Mutations in a minibinder against a chemotaxis methyltransferase

The target is a chemotaxis protein methyltransferase from Pseudomonadota, an enzyme that methylates bacterial chemoreceptors.

Target sequence: MTDLSLSNREFQQFRGMIHEIAGIAMSEAKRQLIAGRLNKRLRHFGLGSYGDYYQLLMKDKEELQIAVDLLTTNETYFFREPKHFEFLREKLGTELRSGSGPLRIWSAACSSGEEPYTLALLLADAVASRPWEILASDISTRILDKARAGLYPLEDAEGIPGNLRQRFCLRGTGSNEGLFTLDPALKRRVQFRQINLNNTLPDVGVFDVIFLRNVMIYFDADTKRQVVQRLCARLRPGGYFLVSHSESLNGISEELQSVRPSIYRRPHA

The binder is a 75-residue miniprotein with this starting sequence: MSDGPTIDFDFLERIMTATPEELEELKKEFERRLERYKKYGPDEKYPEENSFESMAGFERSKKYLEKRLEFLEKQ

The two are predicted to dock like this:
């Protein structure tokens, strides 16, 4: 019984591990959350302590990814922070209506896919003729599998405007009763990719809009600066960078300029 | 979300990931399931047909199947 509690030494081990891998700064307040999320894995392997699990993670790369997935997963929903999509729709009718190539948007911490699919719904509805592409990325391979499947509880569709639900969403039957998904043509417009923002970014090209929402709260200031700097290098001059309403780039970026609360723009060169 | 079109998700996934040869087999399977549904309706005797739920569900699946066949034919 007492050996199933997460000791201070064990907590510091997991804290250090996730910070090195993902850049996430875990507070002491997260101790019970970490213990709860990892407990199933201890039981799965018949381990007597979290320290034994940590030792396993140091030599089992597959289990290490499972632990990262468990420690980085956070819930989200369709049309989360809807003013961002109102802003984007306005720009799709003006500055983003045309350009020299496809409109490119990056959902840089996409979780279970609600954000990039919200973007796909918006673009399919609002963009008349300009080609568009969505890159959606996350550090968690398990959450990306869920995002690719694009299966959600029916109640989660309540956040989607009714006309978009009718046009682009499909309700499941049989073993999928109580679920919905998006039209396959829409789902296939989103490219899902594992990207660790705490590392050098792969060559993903240049984007008109980058979404980094509801993830920076988990980074310390130094990690925030590095992540934002890396992403800004992939944002075209004049492009938009969006964070969550509760987040700010004050003290984080000198280059990105505020347009509205939580919405920033890279200046023209 | 009581409104909105239904579809058999497993069948849809098979359509979208099938090779041309697999898609021809899916077409045959779809036609057999449609014939049984027309004759018996939703029936515990043919539980695999219940996944389409209605004639509207079969018609939507048929549209995706036809679109996929057209796409592969033009490749």
């Amino acid at each position: 019984m007492t050996d199933l509690s997460l000791s201070n030494r064990e907590f510091q081990q997991f804290r250090g591990m996730i910070h090195e891998i993902a850049g996430i700064a875990m507070s002491e307040a997260k101790r019970q959350l970490i213990a709860g999320r990892l407990n199933k894995r201890l039981r799965h392997f018949g381990l007597g302590s979290y320290g034994d699990y940590y030792q396993l993670l140091m030599k089992d790369k597959e289990e290490l990814q499972i632990a990262v997935d468990l420690l980085t997963t956070n819930e989200t929903y369709f049309f989360r922070e809807p003013k961002h999509f109102e802003f984007l729709r306005e720009k799709l009718g003006t500055e983003l209506r045309s350009g020299s190539g496809p409109l490119r948007i990056w959902s840089a911490a996409c979780s279970s896919g609600e954000e990039p699919y919200t973007l796909a719904l918006l673009l399919a509805d609002a963009v008349a003729s300009r080609p568009w592409e969505i890159l959606a990325s996350d550090i968690s391979t398990r959450i990306l599998d869920k995002a690719r499947a694009g299966l959600y509880p029916l109640e989660d569709a309540e956040g989607i405007p009714g006309n978009l639900r009718q046009r682009f969403c499909l309700r499941g039957t049989g073993s999928n009763e109580g679920l919905f998904t998006l039209d396959p043509a829409l789902k296939r417009r989103v490219q899902f990719r594992q990207i660790n923002l705490n590392n050098t970014l792969p060559d993903v090209g240049v984007f008109d809009v980058i979404f980094l929402r509801n993830v920076m709260i988990y980074f310390d200031a130094d990690t925030k600066r590095q992540v934002v700097q890396r992403l800004c290098a992939r944002l075209r001059p004049g492009g938009y960078f969006l964070v969550s309403h509760s987040e700010s780039l004050n003290g984080i970026s000198e280059e990105l300029q505020s347009v509205r609360p939580s919405i920033y723009r890279r200046p023209h060169a | 979300m009581s409104d909105g079109p239904t579809i058999d998700f497993d069948f849809l996934e098979r359509i979208m990931t099938a090779t041309p040869e697999e898609l021809e087999e899916l077409k045959k399977e779809f036609e057999r399931r449609l014939e049984r549904y027309k004759k018996y309706g939703p029936d515990e005797k043919y539980p695999e047909e219940n996944s389409f739920e209605s004639m509207a569900g079969f018609e939507r699946s048929k549209k995706y199947l036809e679109k996929r066949l057209e796409f592969l034919e033009k490749q």

The site lies roughly between target Leu151 and Pro184. It includes a strand carrying Cys169, Leu170 and Arg171, the loop that follows, a second strand carrying Phe180 and Thr181, and flanking helices. Throughout, residues numbered above 150 are the target's, and those up to 75 are the binder's. All structures and binding effects here are computed, and only experiments could confirm them. Each mutant is built from and compared with the incumbent, the best design so far.

The first mutant is Thr6→Gln, in the binder's N-terminal loop, where threonine rests against target Arg171 and Thr173. The mutation is expected to leave affinity about intact. Glutamine keeps both contacts and adds a hydrogen bond to the Gly172 backbone, which may only repay the cost of ordering a longer side chain. The starting design remains the incumbent.

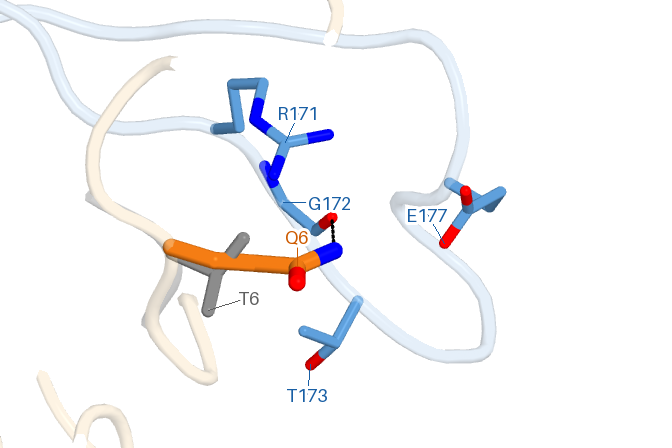
Thr6→Gln beside target Arg171, Gly172 and Thr173, with the old side chain gray, the new one orange and target residues blue. These views use one predicted model apiece and draw its polar contacts as dashes; the text counts only contacts that most of the models share.

Next, Met1→Ser is paired with Ser51→Asp, both in loops. Met1 touches target Leu154 and Arg165 and makes a backbone hydrogen bond with Arg171, while Ser51 makes one with Thr173. This mutant's predicted affinity stays about level with the incumbent's. Ser1 now hydrogen-bonds with Gln166, Asp51 only grazes Thr173, and binder Ser2 trades Arg171 for Arg165. The terminus seems able to compensate by rearranging. Neither mutation is kept.

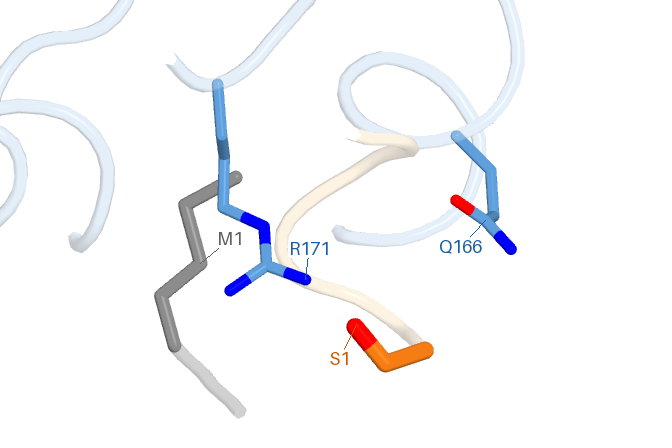
Met1→Ser near target Gln166 and Arg171, with the old binder laid onto the new pose.

Phe9→Gln changes a helix 1 residue whose ring nestles among target Leu151, Leu170, Arg171, Gly172, Asn176, Leu179, Phe180 and Thr181. The prediction is much weaker binding, so Phe9 stays. No reliable pose emerges, but a smaller, polar amide presumably cannot replace a ring in this partly hydrophobic pocket.

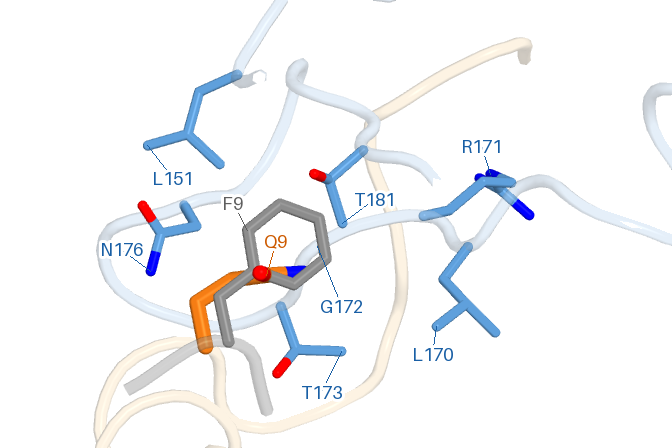
Phe9→Gln laid onto the earlier pose, among target Leu151, Leu170 and Thr181.

Leu12→Thr, one turn along the helix, replaces a side chain lying against target Pro184. This mutant is flagged as probably far looser than the incumbent and is dropped. Its placement is uncertain. Threonine may be too short and polar to cover the proline ring, and it also suits helices less well.

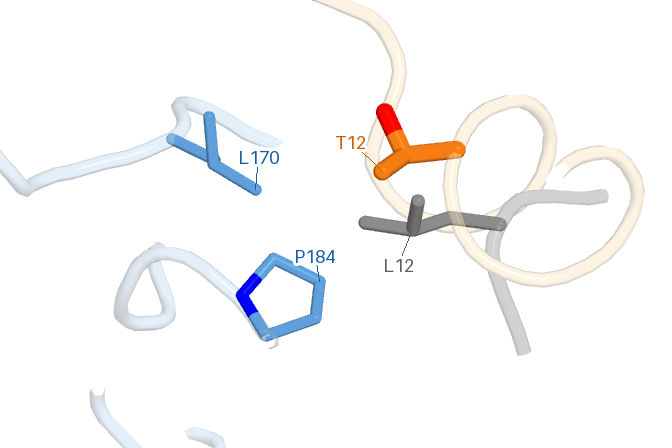
Leu12→Thr beside target Leu170 and Pro184.

Phe9→Tyr adds a hydroxyl to the ring lodged by target Leu151 and Phe180. The mutant is the weaker binder in the prediction, though the loss is smaller than with glutamine. There is again no dependable pose. Plausibly the ring retains some packing while the hydroxyl is crowded or lacks a partner. The incumbent stands.

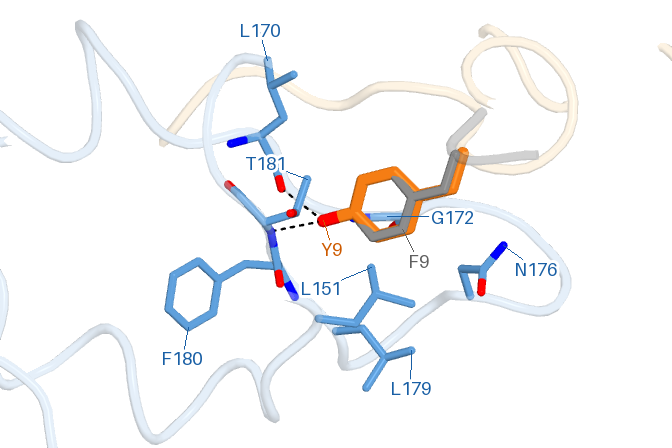
Phe9→Tyr among target Leu151, Leu179 and Phe180.

Thr6→Ala comes with Tyr64→Val. Thr6 lies on target Arg171 and Thr173, while Tyr64, in helix 3, touches Leu170, Asp183 and Pro184 and hydrogen-bonds to Asp183. This form is predicted to grip less tightly and is set aside. It cannot be placed with confidence. Valine lacks tyrosine's reach and hydroxyl, but either mutation could be responsible.

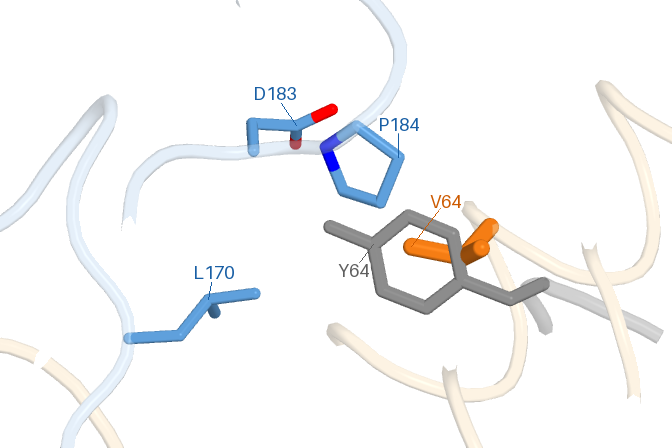
Tyr64→Val beside target Leu170, Asp183 and Pro184.

Asp3→Ser and Gly4→Met alter the N-terminal loop, where both original residues merely brush the target around Gln166 and Arg171. The pair is expected to raise affinity. Ser3 hardly engages, whereas Met4 settles among Leu154, Arg165, Cys169, Leu170, Arg171 and Phe180. An unfavorable approach between binder Glu53 and target Glu177 also disappears. Filling a hydrophobic hollow that glycine left empty is the likeliest reason, although the two mutations are not separated. This mutant becomes the incumbent.

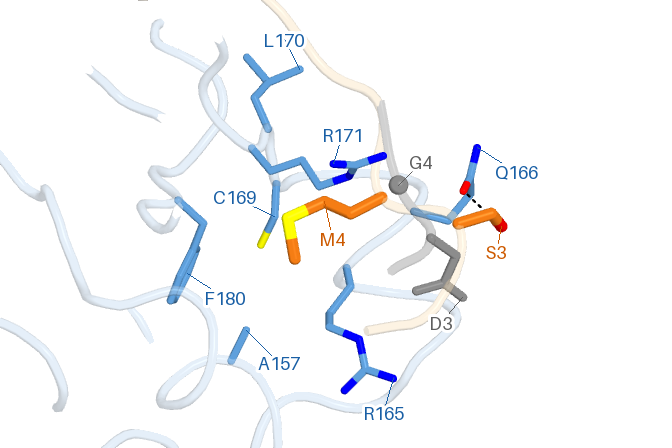
Gly4→Met and Asp3→Ser near target Arg165, Cys169, Arg171 and Phe180.

Met16→Leu sits in helix 1, where the incumbent's methionine touches target Pro184 and Arg188 and makes a backbone hydrogen bond with the latter. Computed affinity stays about level. Leucine keeps only the Pro184 contact, suggesting that nonpolar cover for the proline is sufficient here. Met16 is retained.

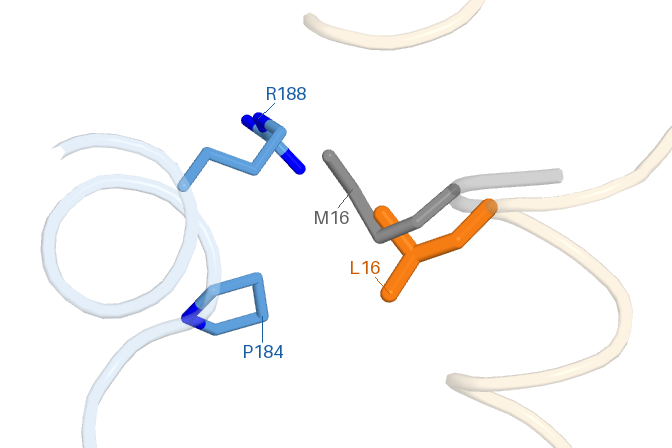
Met16→Leu beside target Pro184 and Arg188.

Ser61→Met changes a helix 3 residue with no lasting target contact. The prediction is no real difference. Methionine does not engage the target either, so its extra nonpolar surface presumably goes unused. The incumbent is unchanged.

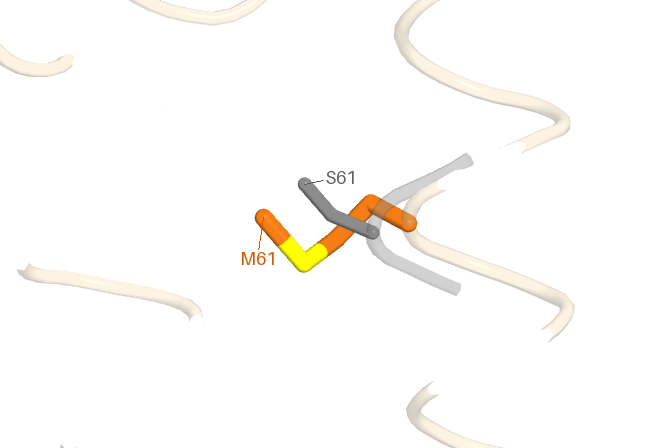
Ser61→Met, with no target residue close enough to draw.

Phe52→Ser, also in helix 3, likewise replaces a residue that stays clear of the target. It is flagged as probably far tighter and becomes the incumbent. Ser52 makes no steady contact itself, but neighboring Glu53 leaves target Thr173 and forms a salt bridge with Arg171. Meanwhile Ser51 loses its hydrogen bond with Thr173, and Phe9 its contact with Leu170. Removing the bulky ring may let this region settle differently, though the contacts alone do not explain so large a gain.

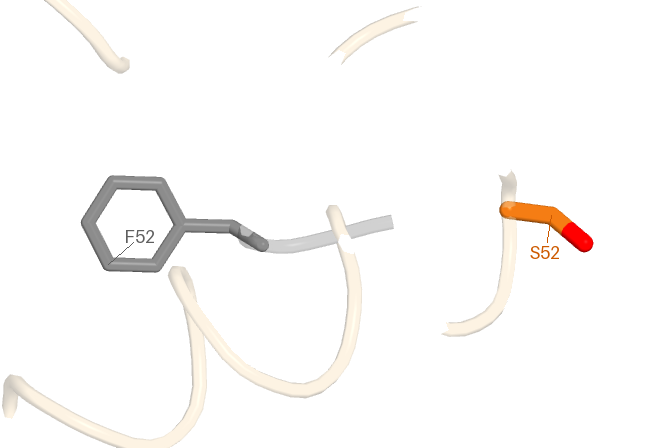
Phe52→Ser, with the old binder laid onto the new pose and no target residue close enough to draw.

Met1→Ile is combined with Phe9→Ile. By now Met1 spreads over target Leu154, Glu155, Ala157, Glu158 and Arg165, and Phe9 still fills its pocket. The mutant is modelled as the weaker binder and is not kept. Ile1 loses Glu155, Arg165 and the backbone hydrogen bond with Arg171, while Ile9 loses Arg171, Leu179 and Phe180. The Glu53 salt bridge also goes, and new contacts with target Thr173 and Ser175 apparently fail to compensate. Branched isoleucine may reach too little at either position.

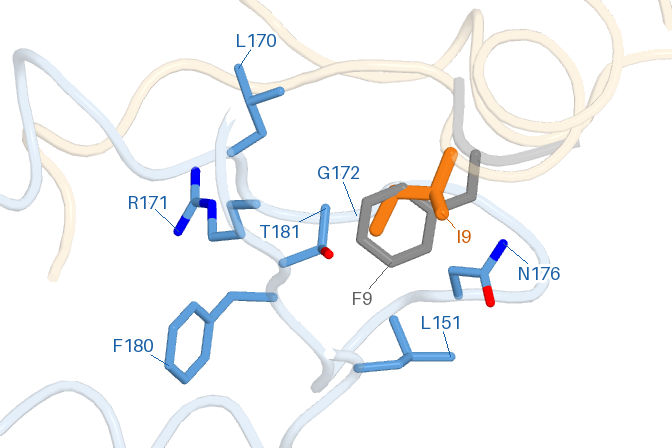
Phe9→Ile among target Leu151, Gly172, Asn176 and Thr181.

Met1→Arg changes that same methionine, together with Lys63→Leu at a helix 3 position without stable target contact. This form is predicted to grip far less tightly and is discarded. Neither new side chain holds on to the target. A positive charge may be unwelcome by Leu154 and Arg165, although an effect of Leu63 on the binder itself cannot be excluded.

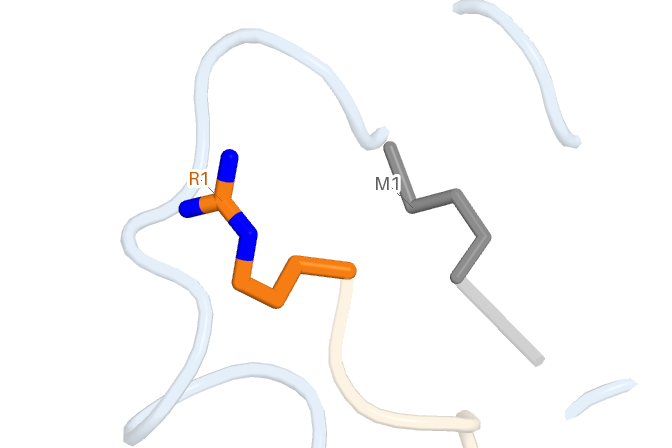
Met1→Arg, with the old binder laid onto the new pose and no target residue near enough to show.

Thr6→Arg revisits the loop residue resting on target Arg171 and Thr173. The mutation is expected to lower affinity, so Thr6 stays. Arginine keeps those contacts and gains a salt bridge with Glu177, but it brings its positive charge close to Arg171. Repulsion plausibly outweighs the new bridge, which fits the earlier tolerance of uncharged glutamine.

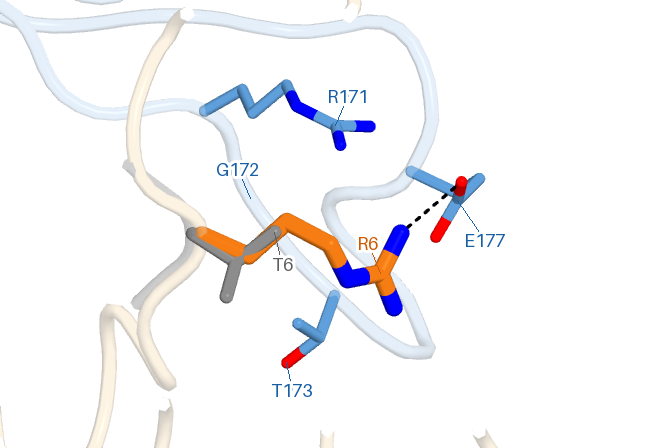
Thr6→Arg beside target Arg171, Thr173 and Glu177.

Thr6→Val removes the hydroxyl from the same position, alongside Phe71→Glu in helix 3, where the ring has no regular target partner. Predicted affinity sinks below the incumbent's, and neither mutation is kept. Val6 still touches Arg171 and Thr173, and Glu71 stays off the target, so the contacts offer no clear explanation. Position 6 may prefer a polar group, or Phe71 may support the binder's fold.

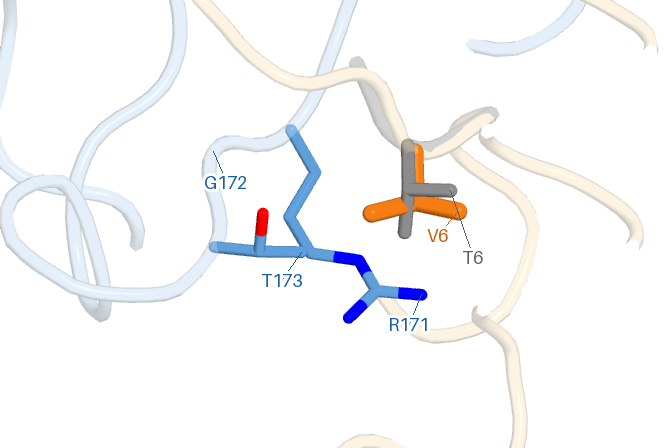
Thr6→Val beside target Arg171, Gly172 and Thr173.

Met4→Trp enlarges the side chain in the hollow lined by target Leu154, Cys169, Leu170 and Phe180. The prediction is weaker binding, so Met4 stays. Tryptophan gains Ala157 and Gln166 and keeps the backbone hydrogen bond with Arg171, but it loses Leu170. The rigid ring probably fits less snugly than flexible methionine.

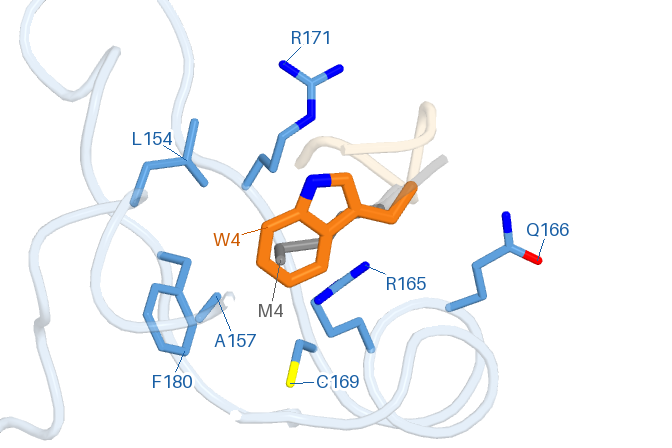
Met4→Trp among target Leu154, Ala157, Gln166 and Phe180.

The best design overall carries Asp3→Ser, Gly4→Met and Phe52→Ser, and is predicted to bind far better than the start.

Final sequence: MSSMPTIDFDFLERIMTATPEELEELKKEFERRLERYKKYGPDEKYPEENSSESMAGFERSKKYLEKRLEFLEKQ

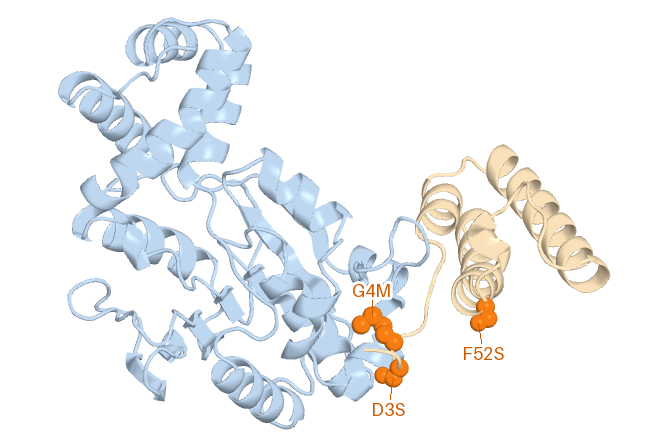
The final complex, with the target pale blue, the binder pale orange and side chains that differ from the start as orange spheres.

The predictions favor a binder that lays its N-terminal loop along the target strand, with Pro5 and Ile7 making backbone hydrogen bonds to Arg171. They favor flexible, nonpolar methionine at position 4 and, less certainly, at position 1, along with phenylalanine in the pocket at 9. Target Pro184 is best covered by leucine at 12 and methionine or leucine at 16. Position 6 suits an uncharged polar residue. Tyr64 supplies a hydrogen bond to target Asp183, though its contribution is not isolated. Serine is favored over phenylalanine at 52, where it accompanies a salt bridge from Glu53 to target Arg171. The predictions argue against polar replacements at 9 and 12, tryptophan at 4, and positive charge at 6 and probably at 1.